The target is a DHH family phosphoesterase from Citrobacter.

Target sequence: MIYVIGHLNPDSDAICTAMMTARWLTLRGQEAVAFRTGEANRETQFIFAQAGLPIPERLSVPLTDRDVWLVDFTEPVQGPDSLAQSNVVGIIDHHRLGGLITRLPPEVWVKPVGSSATLLWQLMTDAIRKQLSPAEATLLLG

Starting nanobody, numbered sequentially along the chain: DVQLQASGGGSVQAGGSLRLSCVASQNIFSSYLAGWYRQVPGSQRERVALIYYGFKYYAGSVEGRFTISRDNAKNSIYLQMNNLKPEDSAVYYCRAAFPDSYWGQGTQVTVSS

Modelled complex:
Amino acid sequence: MIYVIGHLNPDSDAICTAMMTARWLTLRGQEAVAFRTGEANRETQFIFAQAGLPIPERLSVPLTDRDVWLVDFTEPVQGPDSLAQSNVVGIIDHHRLGGLITRLPPEVWVKPVGSSATLLWQLMTDAIRKQLSPAEATLLLG
Amino acid sequence: DVQLQASGGGSVQAGGSLRLSCVASQNIFSSYLAGWYRQVPGSQRERVALIYYGFKYYAGSVEGRFTISRDNAKNSIYLQMNNLKPEDSAVYYCRAAFPDSYWGQGTQVTVSS
Repeated sequence: MIYVIGHLNPDSDAICTAMMTARWLTLRGQEAVAFRTGEANRETQFIFAQAGLPIPERLSVPLTDRDVWLVDFTEPVQGPDSLAQSNVVGIIDHHRLGGLITRLPPEVWVKPVGSSATLLWQLMTDAIRKQLSPAEATLLLG
Repeated sequence: DVQLQASGGGSVQAGGSLRLSCVASQNIFSSYLAGWYRQVPGSQRERVALIYYGFKYYAGSVEGRFTISRDNAKNSIYLQMNNLKPEDSAVYYCRAAFPDSYWGQGTQVTVSS
């Protein structure tokens, strides 16, 4: 089970990318769930309402010894305190790299593009993209 | 302390249908990964169907024949199995992934030729 999270005080990029990264990983044959790490703003609420999907639940458990995929950040201070005791297995981000230390080599995708959601779209194969509804594609444009 | 109770298995002829049910002791199916797995003796459990929010996932061998669904009011998930084949014979387990994995005890499905 992979826990997919964005940074504390999340924006729409962090929450939308977390949800769609969990979907992407599950379509790849893994098992992944997304959580938000703070309140969803009105923009984020609007985007999920248009997609017909509920906003991911707030993370309520420690990440200690759990497999974690980070979206939209790599600075440890931007994440939950328990992140330091987690097993980071992947990263999707468009910001400068921070001081993150991992137990094992993670899968890392960091590019200077306008959003983490744009990078996720670029990583998807045509086969995976074809499985997305127009509403789900809206989350990636957010 | 989360308990999952799987039911609805049985014996059926090939081409028949069964509906599996899994009832949770708590409301755990609403927002987290849940689904059905199956195991034949001597093999690893294999993923059959998953549900996560509005997303549903199926093994290629059951796509078009099986349908997963959820009823949050009843703390339940279901697997509708149509056009059953002998190779679908297995013990079927339900699972909920929150915060750790919770498994049902399993229900036997036997499909005869």

All structures and outcomes here are computed, and none has been confirmed by experiment.

## Trial 1

Three binder residues change: Gly54 to Thr in CDR2, and Ala97 to Thr and Phe98 to His in CDR3. Gly54 grazes target Leu53, Ala97 grazes target Met1, and Phe98 has no stable partner. After these mutations, predicted affinity is much higher, and this becomes the reference. Thr97 packs against Met1, Thr54 brushes Leu53 and Pro54, and His98 remains unengaged. Extra packing may help, but the trial cannot apportion the credit.

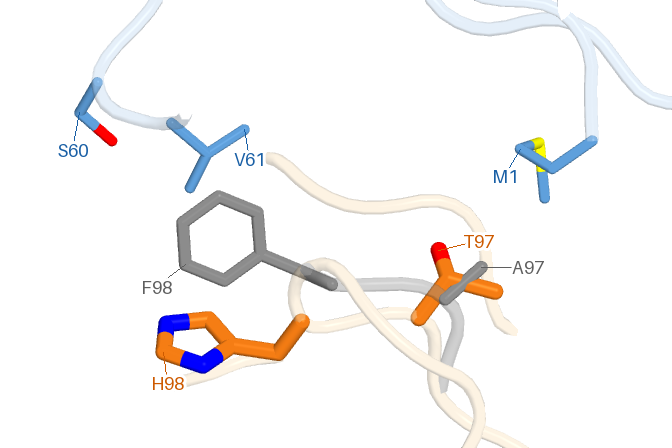
Ala97 to Thr and Phe98 to His near target Met1, Ser60 and Val61, with old side chains gray, new ones orange and target residues blue. Here and below, any dashes link polar atoms that lie close in one sampled model; the text follows the consensus of the predictions, so the two can differ.

## Trial 2

Ser31 goes to Asn, Phe55 to Gln and Tyr57 to Trp. Ser31 in CDR1 hydrogen-bonds to target Glu57. In CDR2, Phe55 lies against target Met19, Arg23, Leu53 and Glu136, while Tyr57 bonds to Arg23 and rests on Thr26 and Leu27. This variant is predicted to stick far less well than the reference. The model cannot place it reliably, perhaps because three established contacts are disturbed together.

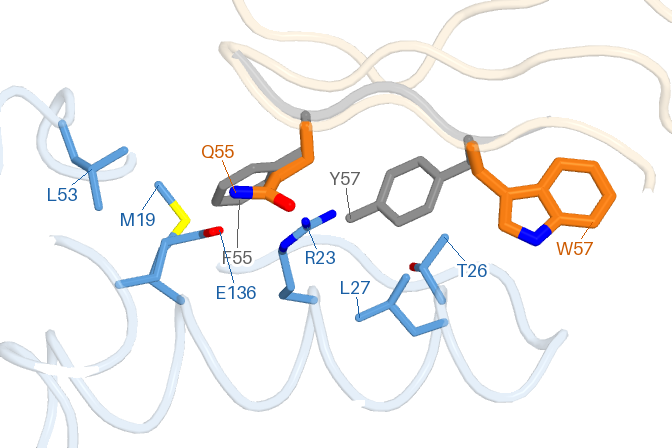
Phe55 to Gln and Tyr57 to Trp, laid onto the earlier pose, near target Met19, Arg23 and Leu27.

## Trial 3

Binder Thr54, lightly touching target Leu53 and Pro54, becomes Trp. With Trp introduced, computed affinity falls sharply. The indole reaches target Met19, Leu53, Pro54 and Leu139 and hydrogen-bonds to Glu136, but binder Phe55 loses Glu136, and Tyr57 loses Leu27 and its bond to Arg23. The large ring probably gains its contacts by unseating more valuable neighbors.

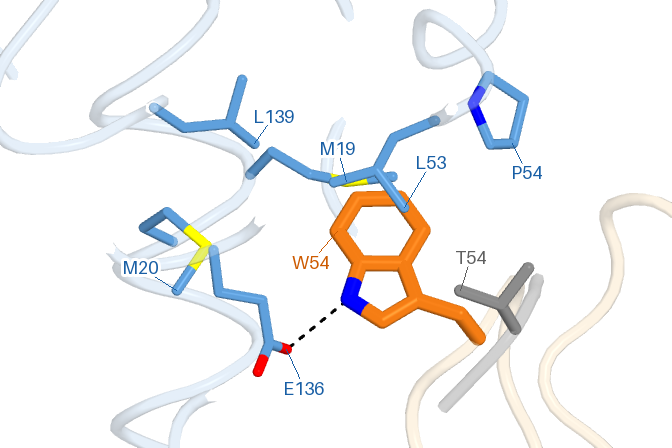
Thr54 to Trp among target Met19, Leu53, Pro54, Glu136 and Leu139.

## Trial 4

Tyr52 to Val shortens a CDR2 residue that packs against target Val33 and bonds to the Ala34 backbone. The mutation increases predicted affinity and is carried forward. Val keeps the Val33 contact without the hydrogen bond. In the binder framework, Arg47 gains a bond to the target Thr26 backbone and Leu50 meets Glu31, although Pro99 in CDR3 loses its bond to target Tyr3. A smaller side chain may let the binder settle better against this strand.

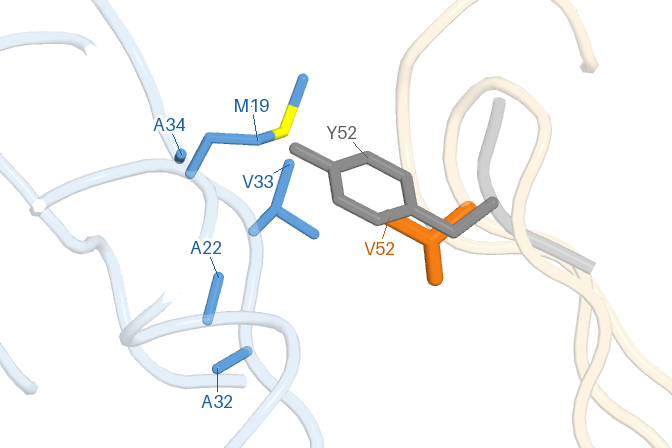
Tyr52 to Val beside target Ala32, Val33 and Ala34.

## Trial 5

Next come Ser31 to Trp, Tyr32 to Lys and Tyr57 to Gly. Ser31 bonds to target Glu57, Tyr32 covers target Met1, Tyr3 and Phe35, and Tyr57 holds target Arg23, Thr26 and Leu27. The prediction is that binding is far down. No credible pose emerges. Removing the Tyr57 side chain is a plausible cause, though the CDR1 mutations could contribute.

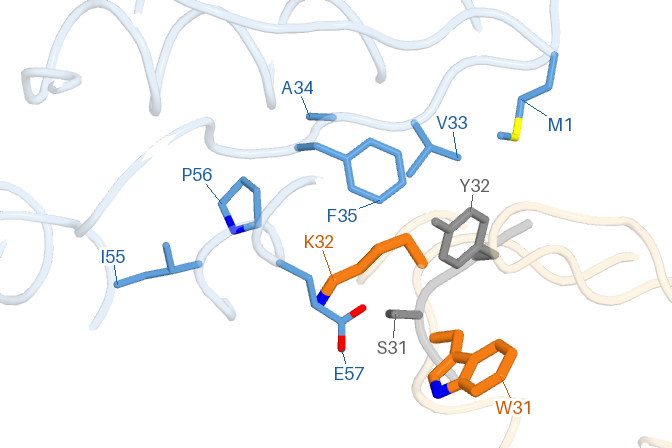
Tyr32 to Lys and Ser31 to Trp near target Met1, Phe35 and Glu57.

## Trial 6

Tyr53 goes to Lys, Phe55 to Val and Asp100 to Gly. Tyr53 in CDR2 packs against target Met19, Val33, Pro54 and Pro56, and bonds to the backbone of Ala34 and Glu57. Phe55 sits on its patch around target Met19, and Asp100 in CDR3 forms a salt bridge with target Arg66. After these mutations, modelled affinity is much lower. The placement becomes uncertain, plausibly because two aromatic anchors and a charge pair disappear at once.

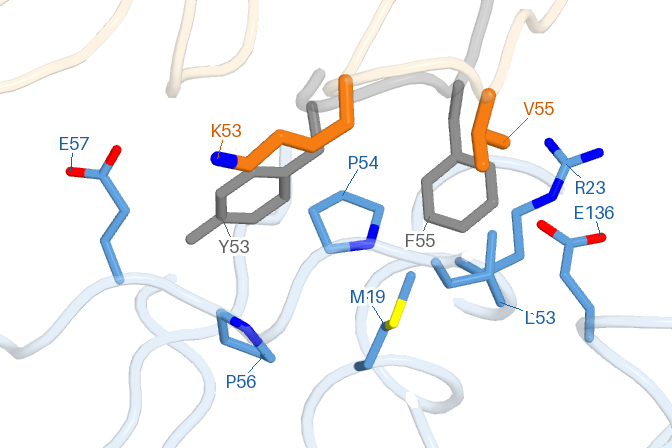
Tyr53 to Lys and Phe55 to Val near target Met19, Leu53, Pro54 and Pro56.

## Trial 7

Phe55 to Arg is paired with Pro99 to Trp. Phe55 contacts target Met19, Arg23, Leu53 and Glu136, and Pro99 lies against target Val61 and Arg66. The binder bearing both is expected to stick much more weakly than the reference. It has no dependable pose. Arg would put a positive charge beside target Arg23, and Trp could reshape CDR3, so either may be responsible.

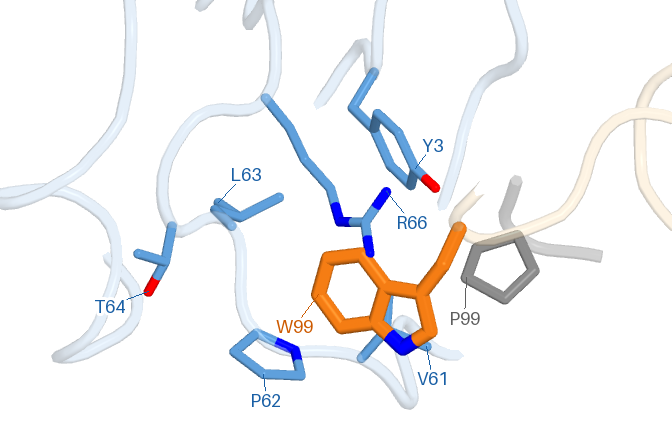
Pro99 to Trp, laid onto the earlier pose, near target Tyr3, Val61 and Arg66.

## Trial 8

Val52 to Tyr and Thr54 to Gly restore two starting residues. Val52 currently touches target Val33, and Thr54 touches target Pro54. With both reversions, predicted affinity drops steeply. The model no longer settles on a pose. This variant differs from the Trial 1 design only at position 54, which suggests that Thr matters more than its modest contact implies, perhaps by steadying CDR2 where Gly leaves it flexible.

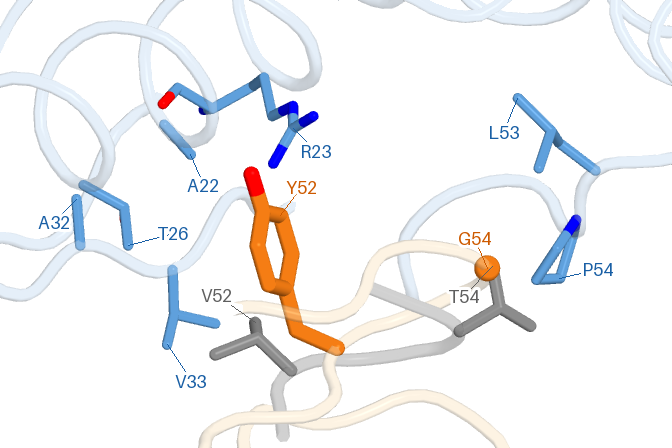
Val52 to Tyr and Thr54 to Gly near target Val33, Leu53 and Pro54.

## Trial 9

In CDR1, Tyr32 goes to Gly and Ala34 to Ser. Tyr32 packs against target Met1, Tyr3 and Phe35, while Ala34 makes no lasting contact. The pair increases predicted affinity, giving a new reference. Gly32 only skims target Val33, and Ser34 stays clear of the target. Binder His98, however, now packs against Tyr3 and Phe35 and hydrogen-bonds to Tyr3, while Pro99 loses its packing. Removing the ring may make room for His98, although the two mutations are not tested separately.

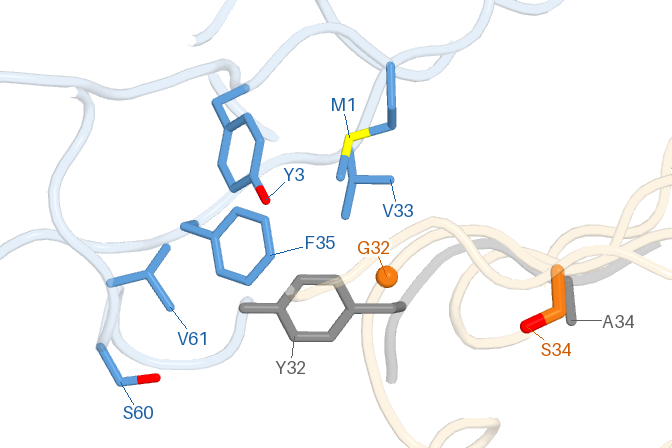
Tyr32 to Gly and Ala34 to Ser near target Met1, Tyr3, Val33 and Phe35.

## Trial 10

Binder Tyr53 becomes Val. The tyrosine contacts target Met19, Val33, Pro54, Pro56 and Glu57, with hydrogen bonds to the Ala34 and Glu57 backbone. Here the model has binding far down. Val retains only Pro54, and appears too short to fill the site, with no polar group to offer the backbone.

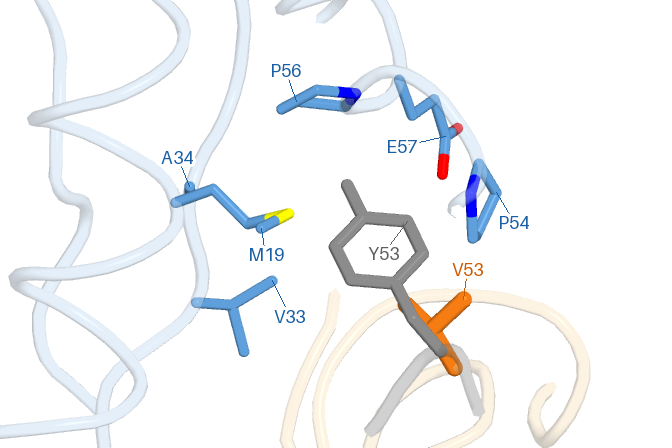
Tyr53 to Val near target Met19, Val33, Pro54 and Pro56.

## Trial 11

Tyr53 to Phe removes just the hydroxyl from the same residue, with its broad packing and two bonds to the target backbone. After this mutation, predicted affinity is much lower. Phe still meets target Met19, Pro54 and Pro56, but both hydrogen bonds vanish, along with packing on Val33 and Glu57, and binder Thr54 slips off Pro54. A ring alone seems insufficient, and the hydroxyl probably fixes it in place.

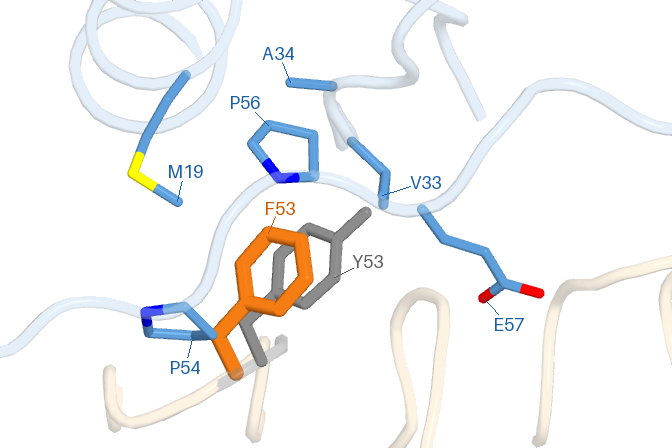
Tyr53 to Phe near target Met19, Ala34, Pro56 and Glu57.

## Trial 12

Asp100 to Trp replaces the binder's salt-bridge partner for target Arg66. This variant is predicted to stick about as well as the reference, which is retained. Trp packs against Arg66 instead. Indoles often lie favorably against arginine, so one interaction may compensate for the other, or the position may simply contribute little.

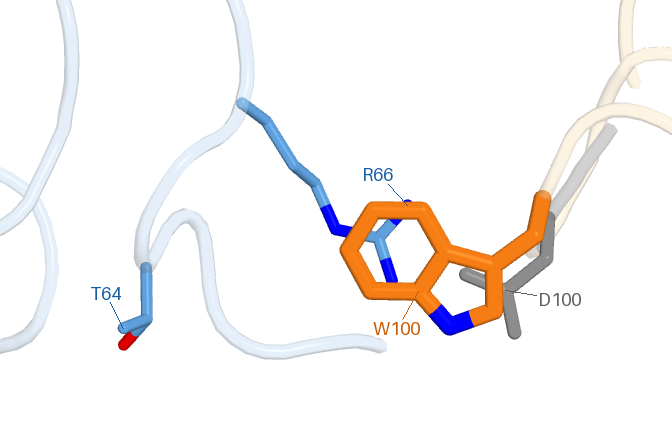
Asp100 to Trp beside target Thr64 and Arg66.

## Trial 13

Binder Tyr57 goes to Glu and Pro99 to Leu. Tyr57 bonds to target Arg23 and packs against Thr26 and Leu27, while the Pro99 backbone bonds to target Arg66. With both introduced, computed affinity falls a long way. No reliable pose is found. Glu could in principle pair with Arg23, but lacks the ring's packing surface, and Leu may loosen CDR3.

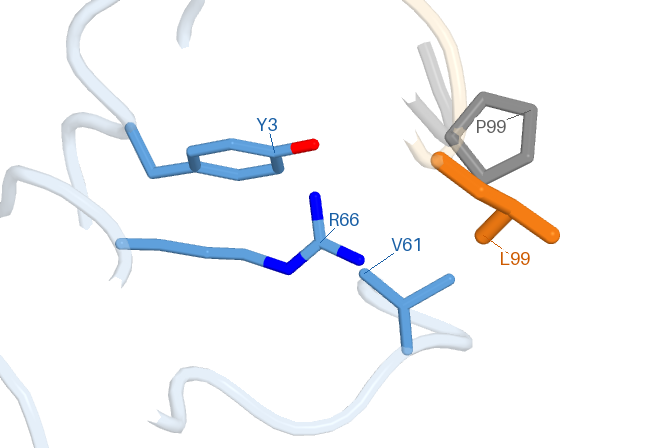
Pro99 to Leu, laid onto the earlier pose, near target Tyr3, Val61 and Arg66.

## Trial 14

Tyr57 to Leu changes only the binder residue that spans target Arg23, Thr26 and Leu27. The mutation greatly decreases predicted affinity. The model cannot dock this variant with confidence. Hydrophobicity alone seems inadequate, since Leu has neither a flat ring nor a group to bond with Arg23.

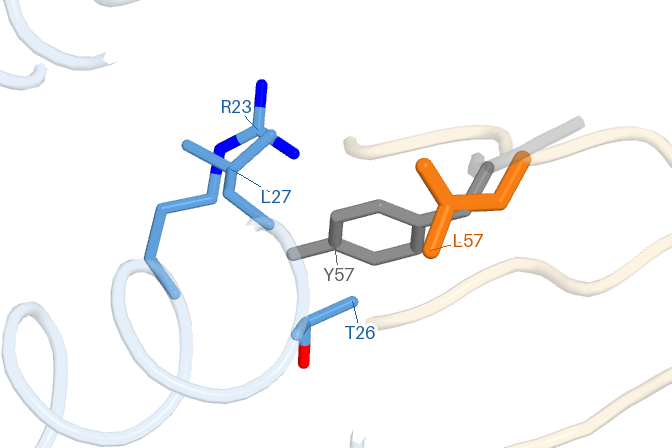
Tyr57 to Leu near target Arg23, Thr26 and Leu27.

## Trial 15

Tyr57 to Asn puts a small polar residue at the same contact with target Arg23, Thr26 and Leu27. Predicted binding is again far down. Asn touches only Thr26, and binder Arg47 shifts its backbone bond from target Thr26 to Gly29. Taken with Leu, this suggests that the site needs tyrosine's combination of reach, packing surface and hydroxyl.

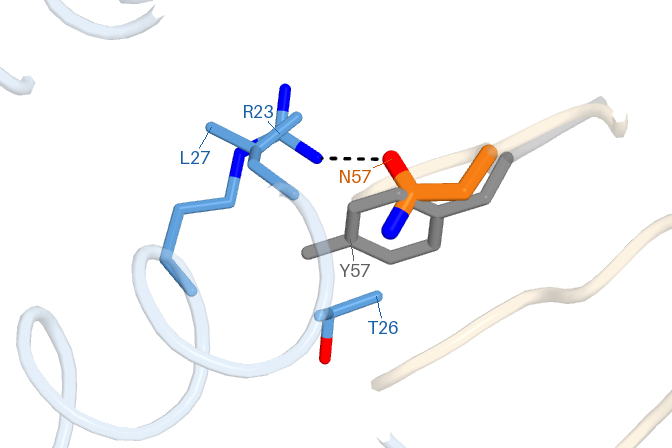
Tyr57 to Asn near target Arg23, Thr26 and Leu27.

## What the predictions favor

The best design is that of Trial 9, carrying Tyr32 to Gly, Ala34 to Ser, Tyr52 to Val, Gly54 to Thr, Ala97 to Thr and Phe98 to His. Its interface is confidently modelled, and it is predicted to bind far better than the starting nanobody.

Final sequence: DVQLQASGGGSVQAGGSLRLSCVASQNIFSSGLSGWYRQVPGSQRERVALIVYTFKYYAGSVEGRFTISRDNAKNSIYLQMNNLKPEDSAVYYCRATHPDSYWGQGTQVTVSS

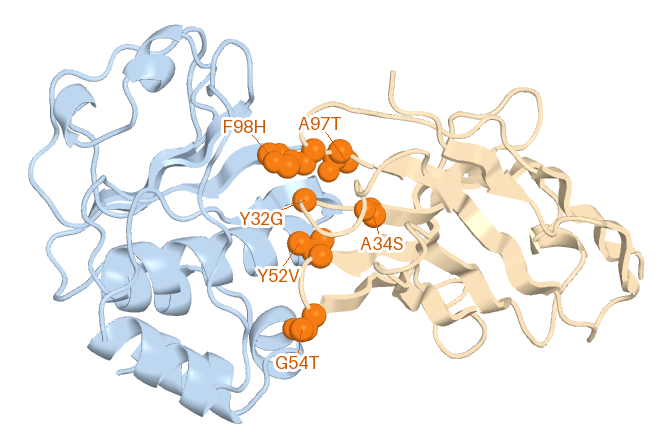
The final complex, with the target pale blue, the binder pale orange and side chains that differ from the start as orange spheres.

The predictions favor a binder anchored by CDR2 aromatics. Tyr53 bonds to the target backbone at Ala34 and Glu57, and Tyr57 spans target Arg23, Thr26 and Leu27; both appear to need ring and hydroxyl together. Phe55, against target Met19 and Leu53, is worth keeping, although it is only ever replaced alongside other residues. Beside these rings, compact side chains are favored: Val52 against target Val33 and Thr54 against target Pro54.

Elsewhere, the favored arrangement combines Gly32 with His98 on target Tyr3 and Phe35, and Thr97 on target Met1. Binder Tyr37 and Arg95 hold target Glu31 in both the starting and final models, but are untested. Position 100 accepts either Asp or Trp against target Arg66.

The predictions argue against trimming either anchoring tyrosine, returning position 54 to Gly, or adding bulk there that gains contacts at its neighbors' expense.